How can a helical binder grip a site where exposed backbone, small side chains, aromatic rings and charged groups lie side by side? Polar groups that lose their water need new partners, while nonpolar surfaces need a close fit. The target posing this problem is a pyridoxamine 5'-phosphate oxidase N-terminal domain-containing protein from Clostridia, and the design is a 65-residue minibinder. All structures and binding changes here are computed, not measured.

Target sequence: MNLEKMKVVIPIHTSGYFATVDGDKADIRGWQLQFIEDGKIYFCTSNKKEVYSQLHNNPNCAFTCSAGGYAFRIRGKAIMVRDKEVTAKIHASIDAQVAAVYPTPDANGFAAFYLEHGEVKHSRNFVSFDRFTF

Starting binder: MKKNIEKLIKLIKILKIIARRVYILAKKYGPKSKKTIKAFEKFLASFEKTTNQYIYIQTIDNALN

Here is the predicted structure of the unmutated complex.
């Protein structure tokens, strides 16, 4: 398994749970993986949300989801997308129900981020366990 | 939100049918038979789809972060 094979297994907009660091405490909530591209795992947030401030203060995070008979545990450091053209391209691909809250790339503090050079632990059907870095 | 809950209910109905089939095949052919194992793999896929819909409902407002 590697990131390119993982891209085939995980549908765009796959839901799971996203963990962040809040000072010396863990925090976690339901979250959506946008897509995987060019060695990066993309997510969205809002600069008005606790997650954004938490990632700013400590970029360490993790995401877990299940897809295609795999359970994935992804961790790494969040990197905020700074290029507005790249943000707009990511926004154009967001879930339709998410788009209702963020009708434009500038709406409601919409922001995108990605993980690069992280680690993935995975299992398949509860019997196959492995890991890789990206 | 009502449409997302309706989709979950439909997935639960499908999961119930598949779970019953696994039970019936395990009783008829044993839990290790090829038929039972294949049915259980379909159950795992349906369970994944159902739980992912549940997580989606939880995340729709939060995933907008």
């Amino acid at each position: 398994m590697n990131l390119e094979k993982m891209k085939v297994v995980i549908p765009i907009h796959t839901s799971g749970y996203f963990a962040t660091v809040d000072g010396d405490k863990a925090d976690i909530r339901g979250w959506q993986l946008q897509f995987i591209e060019d060695g990066k795992i993309y997510f969205c947030t809002s600069n008005k949300k606790e997650v954004y401030s938490q990632l700013h203060n400590n970029p360490n995070c993790a995401f877990t989801c299940s897809a295609g008979g795999y359970a994935f545990r992804i961790r790494g450091k969040a990197i905020m997308v700074r290029d507005k053209e790249v943000t707009a391209k990511i926004h154009a691909s967001i879930d339709a129900q998410v788009a209702a809250v963020y009708p434009t790339p500038d709406a409601n503090g919409f922001a995108a981020f990605y993980l690069e050079h992280g680690e993935v632990k995975h299992s398949r059907n509860f019997v196959s366990f492995d890991r890789f870095t990206f | 939100m009502k449409k997302n809950i309706e989709k979950l209910i439909k997935l639960i109905k499908i999961l119930k049918i598949i779970a019953r089939r696994v039970y019936i095949l395990a009783k008829k052919y044993g839990p290790k038979s090829k038929k039972t194992i294949k049915a259980f793999e379909k159950f795992l896929a349906s369970f994944e789809k159902t739980t992912n819909q549940y997580i989606y409902i939880q995340t729709i407002d939060n995933a907008l972060n």

The binder's second helix supplies most of the starting interface. Each mutant is compared with the parent sequence, meaning the best design so far, and mutations always refer to the binder.

## Mutant 1: L64R

What does L64R do at the end of the second helix? Predicted binding is improved. Leucine rests against target V101, whereas arginine hydrogen-bonds to target Q97, suggesting that a long polar side chain can make good use of this edge of the site. L64R enters the parent sequence.

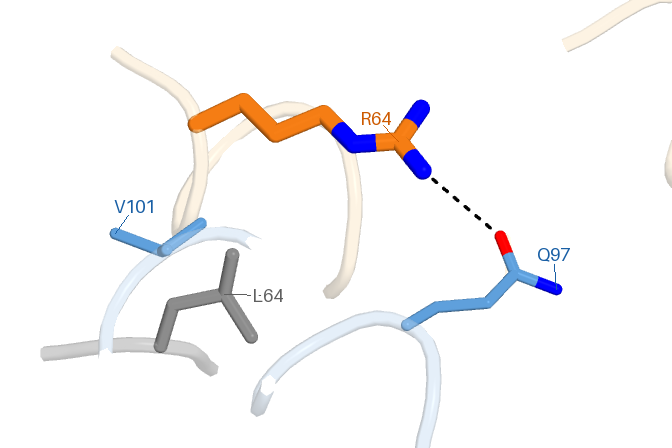
L64R near target Q97 and V101, with the old binder laid onto the new pose; close-ups show old side chains gray, new ones orange and target residues blue. Each close-up shows one of several predicted models, with close polar atoms joined by dashes; the text goes by what most predictions agree on, which may be fewer bonds.

## Mutant 2: N62D

How does N62D, late in the second helix, fare? It gives a predicted loss. Asparagine lies against target R29 and hydrogen-bonds to the backbone of target G30. Aspartate loses both contacts, keeping only its own backbone's bond to target K49. Its inability to donate a side-chain hydrogen bond may contribute. N62 stays.

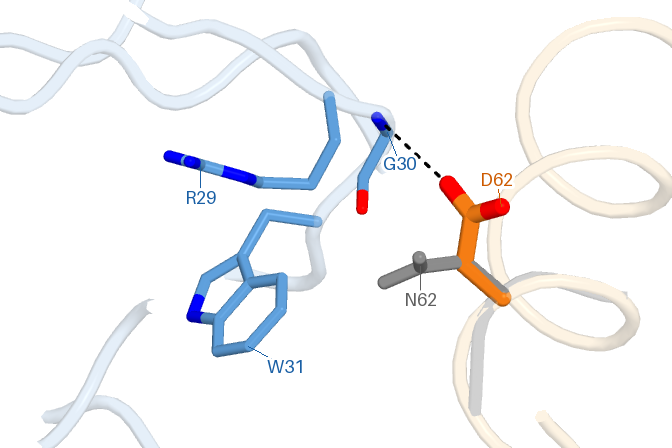
N62D beside target R29, G30 and W31.

## Mutant 3: I55V

Does trimming a carbon from the second helix with I55V matter? The mutation is predicted to be tolerated. Valine covers target S15, G16 and Y17 just as isoleucine does, so the extra carbon seems dispensable. Binder N65 also gains a backbone hydrogen bond to target K49, but with no net benefit the parent sequence keeps I55.

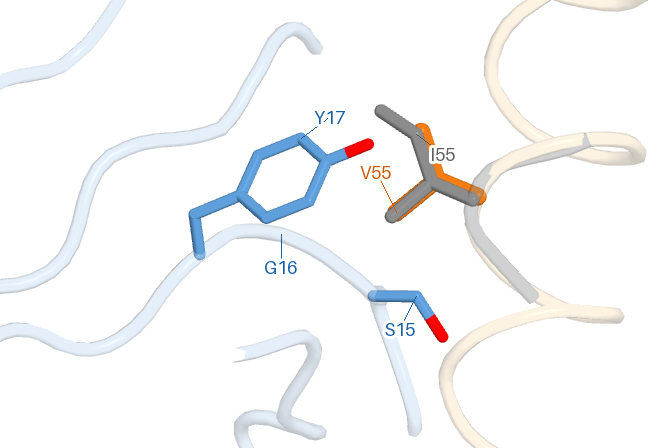
I55V beside target S15, G16 and Y17.

## Mutant 4: N62M

What happens when N62M supplies a flexible, nonpolar side chain? Predicted affinity decreases. Methionine preserves the contact with target R29 and the backbone bond to target K49, but drops the hydrogen bond to target G30. That loss apparently outweighs a new contact between binder R64 and target V101, and the mutation is discarded.

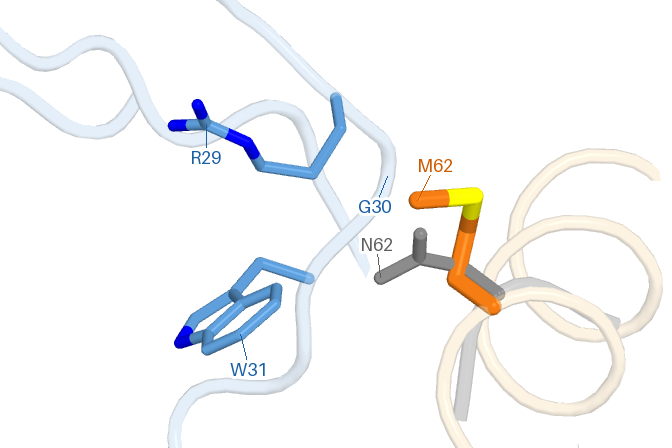
N62M near target R29, G30 and W31.

## Mutant 5: I60Y

What is the effect of an aromatic ring in the second helix, through I60Y? It is predicted to be severely damaging. Isoleucine sits against target Q97, whereas the tyrosine mutant cannot be placed reliably on the target. The ring may be too bulky, though there are no dependable contacts to confirm this. I60 is retained.

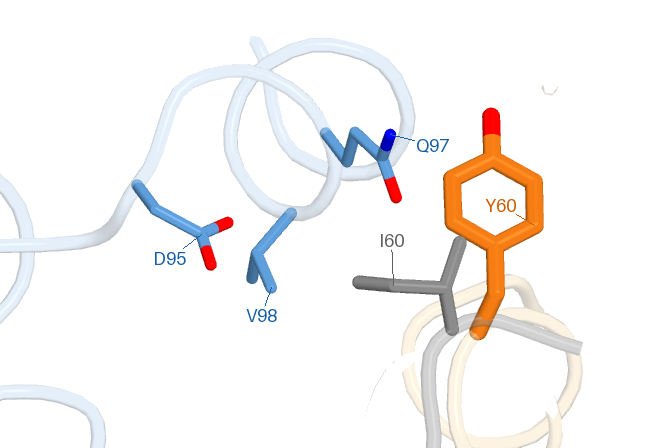
I60Y with target D95, Q97 and V98.

## Mutant 6: N52S

How does the shorter polar side chain of N52S compare? This mutant is a poorer predicted binder. From the second helix, asparagine hydrogen-bonds to the backbone of target S66. Serine only grazes target S15 and S66, probably for lack of reach. A new backbone bond from binder N65 to target K49 does not compensate, and N52 stays.

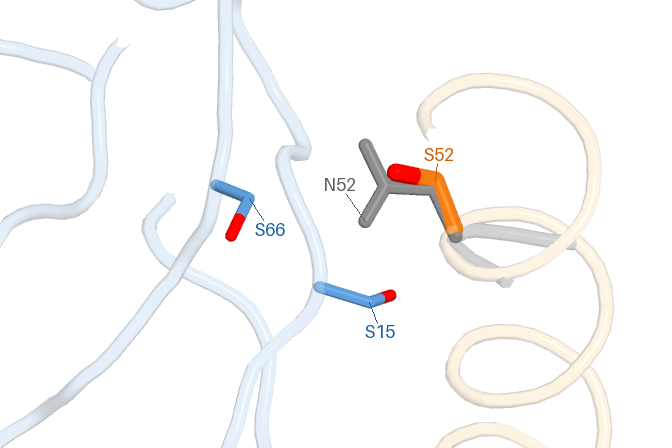
N52S near target S15 and S66.

## Mutant 7: I55E

What follows from introducing a charge with I55E? Predicted binding is sharply reduced. Glutamate keeps isoleucine's contact with target Y17 but leaves target S15 and G16. Binder T59 also gains a hydrogen bond to target S15 and loses its packing with target G30. Since valine is tolerated, this patch probably prefers nonpolar cover to a carboxylate that is costly to dehydrate. I55 remains.

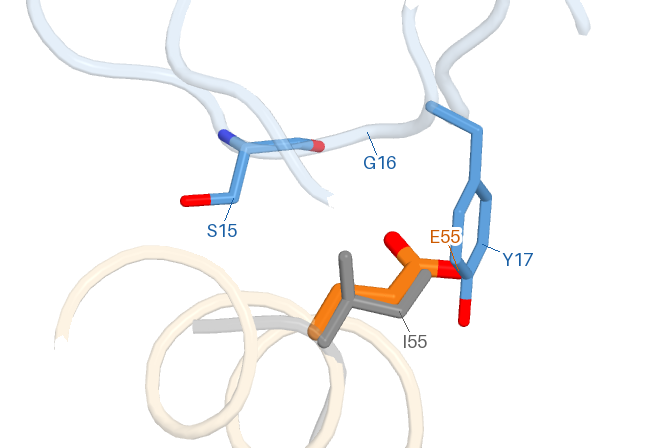
I55E with target S15, G16 and Y17.

## Mutant 8: N62E

What does N62E do to the interface? It is predicted to be advantageous. Glutamate gives up asparagine's bond to target G30, but retains the R29 contact and the backbone bond to target K49. It also meets target W31 and forms a salt bridge with K49. Charge and reach seem to matter together, since aspartate is shorter and methionine is neutral. N62E joins L64R in the parent sequence.

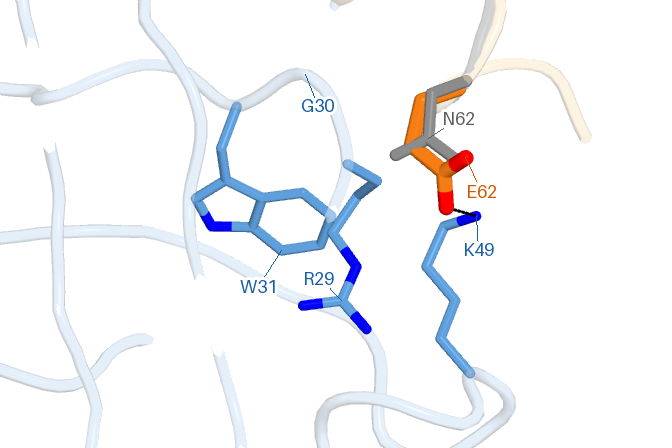
N62E among target R29, G30, W31 and K49.

## Mutant 9: E48K

How does the charge reversal E48K in the second helix turn out? It brings a large predicted loss. Glutamate lies along target S66 and A67 and hydrogen-bonds to the backbone of target G68 and G69; with lysine, no reliable binding arrangement emerges. The loop's backbone NH groups likely need an acceptor, which lysine's side chain cannot supply. E48 is kept.

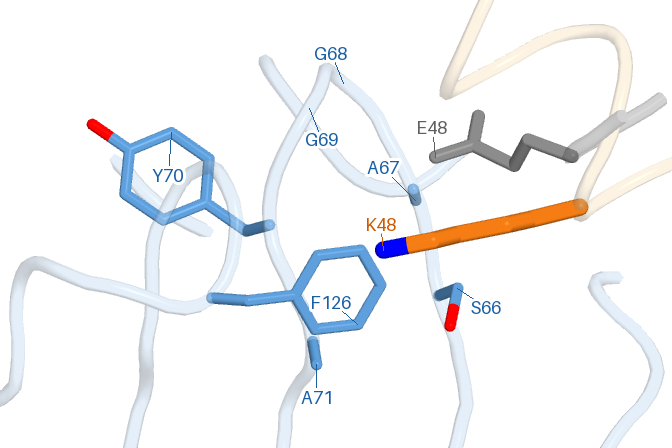
E48K near target residues S66 through A71 and F126.

## Mutant 10: I60K/A63G

What comes of pairing two second-helix mutations in I60K/A63G? Predicted affinity decreases steeply. In the parent sequence, I60 contacts target Q97 and A63 just brushes target K49, V101 and Y102. The mutant's placement is uncertain. Lysine puts charge at a packing position and glycine tends to loosen helices, so either could be responsible. Neither is kept.

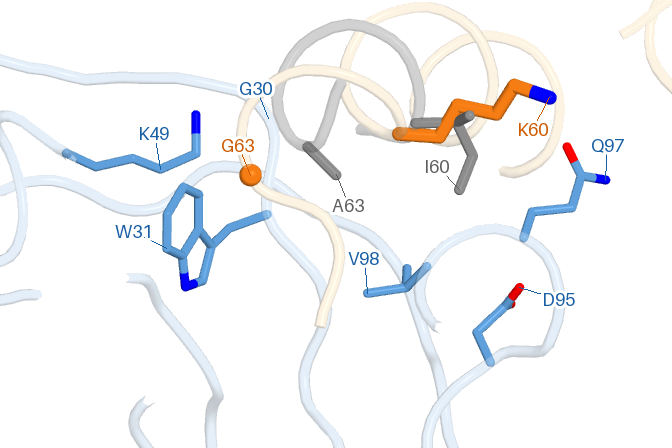
I60K/A63G laid onto the earlier design's pose, near target G30, W31, K49, D95, Q97 and V98.

## Mutant 11: N4R/R64E

What if both helices change, as in N4R/R64E? The result is a far poorer predicted binder. Binder N4 and R64 each hydrogen-bond to target Q97 in the parent sequence, but the mutant has no dependable docking position. Disrupted bonding around Q97 is a plausible cause, though the two effects cannot be separated. The pair is dropped.

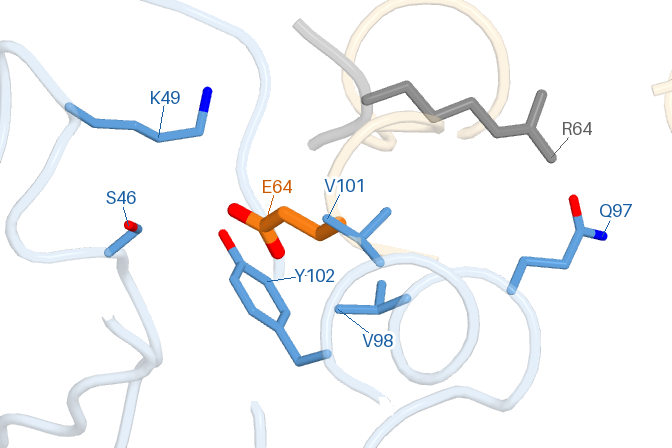
R64E, with the mutant laid onto the earlier design's pose, near target residues including K49, Q97 and V101.

## Mutant 12: Y56N

How does Y56N, exchanging a ring for a small amide, affect the design? Predicted binding is greatly reduced. This second-helix tyrosine both presses against and hydrogen-bonds to target D95 and Q97. The asparagine mutant yields no trustworthy complex, perhaps because a short amide offers neither the reach nor the surface for that dual role. Y56 stays.

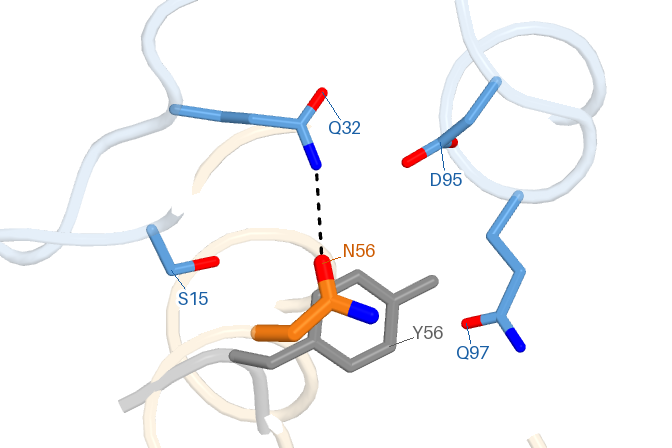
Y56N with target S15, Q32, D95 and Q97.

## Mutant 13: N52D/E62K

What results from redistributing charge with N52D/E62K? The pair is predicted to be highly damaging, and the mutant's contacts cannot be assigned with confidence. Aspartate removes the amide that bonds to the backbone of target S66, while lysine replaces the salt bridge to target K49 with a like charge. Either or both may be at fault, and the parent sequence stands.

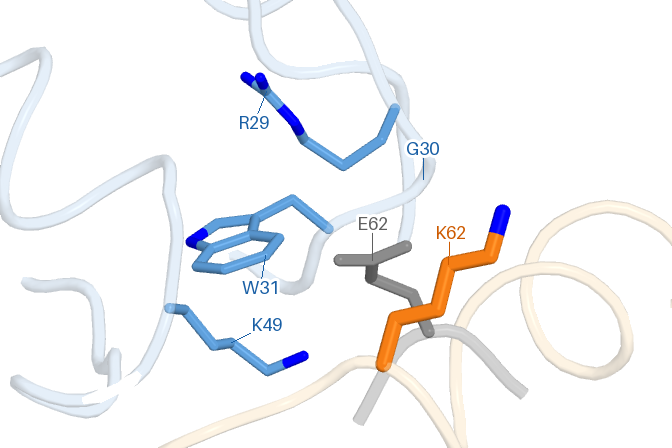
E62K, with the mutant laid onto the earlier design's pose, near target R29, G30, W31 and K49.

## Mutant 14: N4H

What does N4H do in the first helix? Predicted affinity decreases. Histidine touches target Q97 without making asparagine's hydrogen bond. Binder Y56 also loses its bond and packing with Q97, and binder T59 loses contact with target G30. The ring seems to unsettle interactions beyond its own, and N4 is retained.

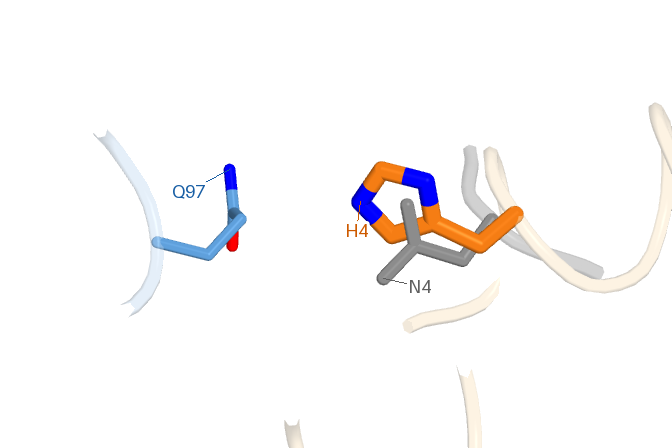
N4H beside target Q97.

## Mutant 15: T59V/N65Q

How does T59V/N65Q, altering the second helix and the tail, compare? It delivers a predicted gain. Threonine contacts target G30, W31 and Q32 and bonds to the W31 backbone; valine forgoes that bond and nestles against target S15, G30 and W31. Binder residue 65 merely skims target K49 in both forms. Better nonpolar fit at 59 is one possible explanation, but neither mutation is tested alone. Both enter the parent sequence.

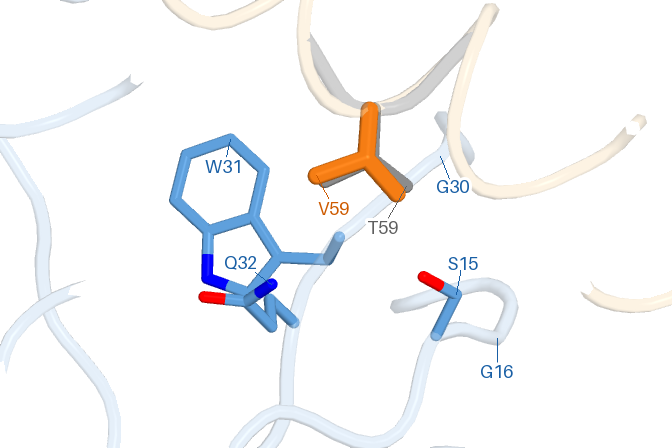
T59V among target S15, G16, G30, W31 and Q32.

## Mutant 16: K34P

What does a proline do when introduced by K34P? Predicted binding is essentially unchanged. Neither residue makes lasting contact with the target. Proline often breaks helices, but this position lies near the start of the second helix, where it may be easier to accommodate. The parent sequence keeps K34.

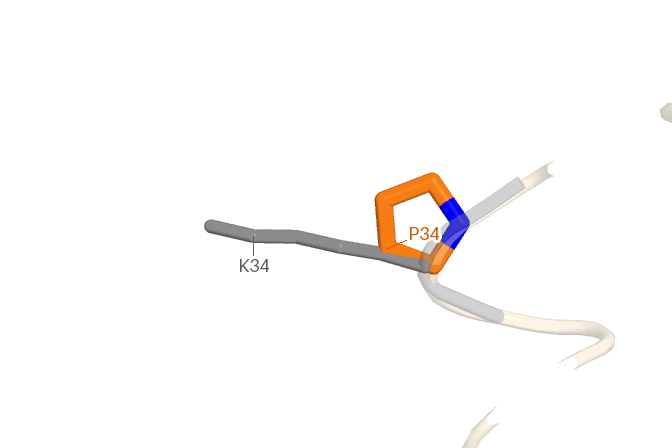
K34P, with no target residue close enough to draw.

## Mutant 17: K10E

Does reversing a first-helix charge with K10E make a difference? It is predicted to be tolerated. Neither lysine nor glutamate engages the target consistently, which probably explains why the charge matters so little here. The mutation is not carried forward.

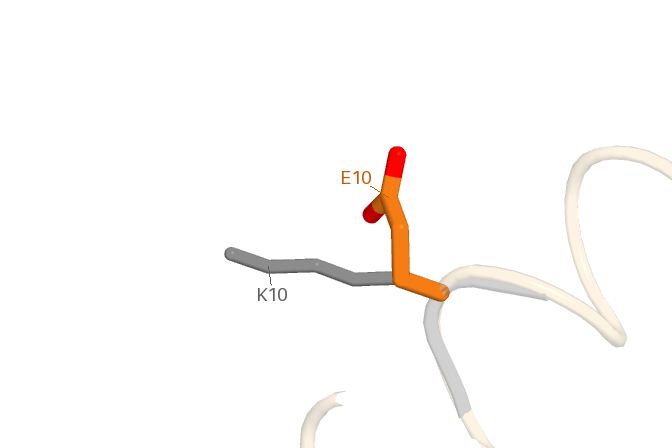
K10E, with no target residue within drawing range.

## Mutant 18: R64Y

How does the aromatic replacement R64Y fare? Predicted affinity is about the same. In the current parent sequence, arginine only lightly touches target Q97 and V101. Tyrosine bonds to the Q97 backbone and leans on V101, and the contacts do not explain why this brings no gain. R64 stays.

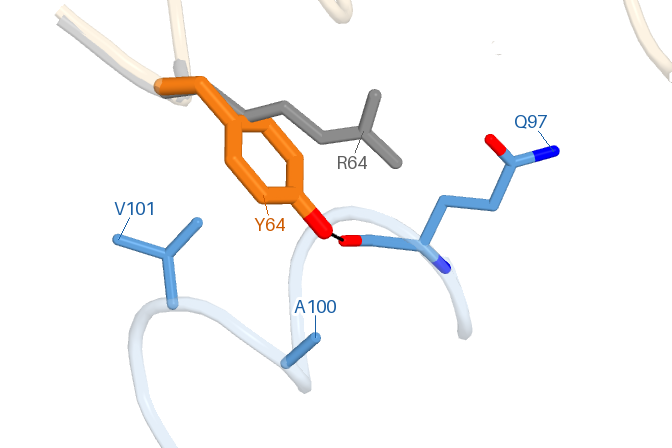
R64Y near target Q97, A100 and V101.

## Mutant 19: E48N

What happens when E48N substitutes a shorter, neutral side chain? There is a large predicted loss. Glutamate's packing with target S66 and A67 and its bonds to the target G68 and G69 backbone give way to glancing contact with S66 and G69. Together with E48K, this suggests that the loop favors an acceptor with enough reach, probably a negatively charged one. E48 remains.

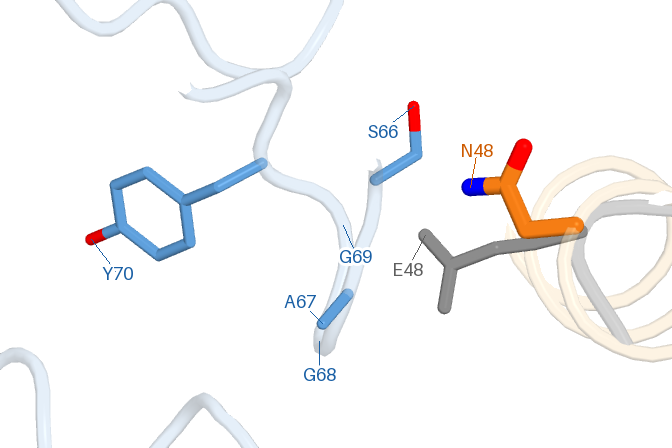
E48N beside target S66, A67, G68, G69 and Y70.

## What this target wants

The best design overall is mutant 15, which carries T59V/N62E/R64/N65Q, the arginine coming from L64R. It is a far better predicted binder than the starting design, and its interface is modelled with confidence.

Final binder: MKKNIEKLIKLIKILKIIARRVYILAKKYGPKSKKTIKAFEKFLASFEKTTNQYIYIQVIDEARQ

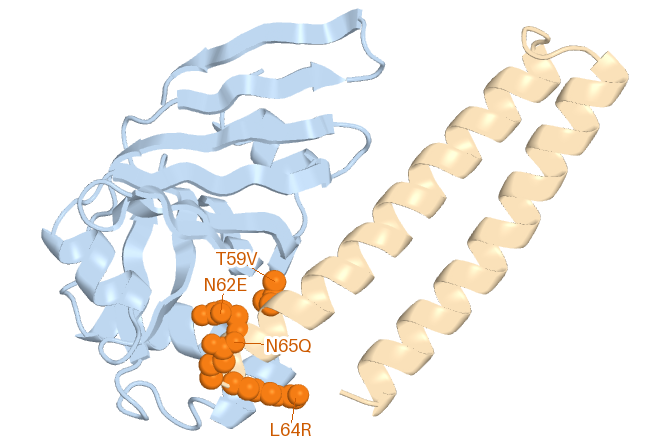
The final complex, with the target pale blue, the binder pale orange and side chains that differ from the start as orange spheres.

The predictions favor a helix whose polar side chains reach the target's exposed backbone: glutamate at binder position 48 for the target G68 and G69 loop, and asparagine at 52 for target S66. At binder position 62 they favor glutamate, which pairs with target K49, over asparagine, aspartate or methionine.

Against the target's strands, compact nonpolar residues are favored: isoleucine or valine at 55 over target S15, G16 and Y17, and possibly valine at 59 against target G30 and W31, although its predicted gain is shared with N65Q. Binder Q58 also bonds to target Y17, but is never varied.

Around target Q97, the predictions favor keeping the amide of binder N4, the hydrogen-bonding ring of Y56 and the aliphatic side chain of I60. At binder position 64, arginine improves on leucine and tyrosine does about as well as arginine, while positions 10 and 34 are indifferent to the mutations tried.

The predictions argue against shortening the side chains at binder positions 48, 52 and 56, reversing the charge at 48, placing an acid at 55, and introducing rings at 4 or 60.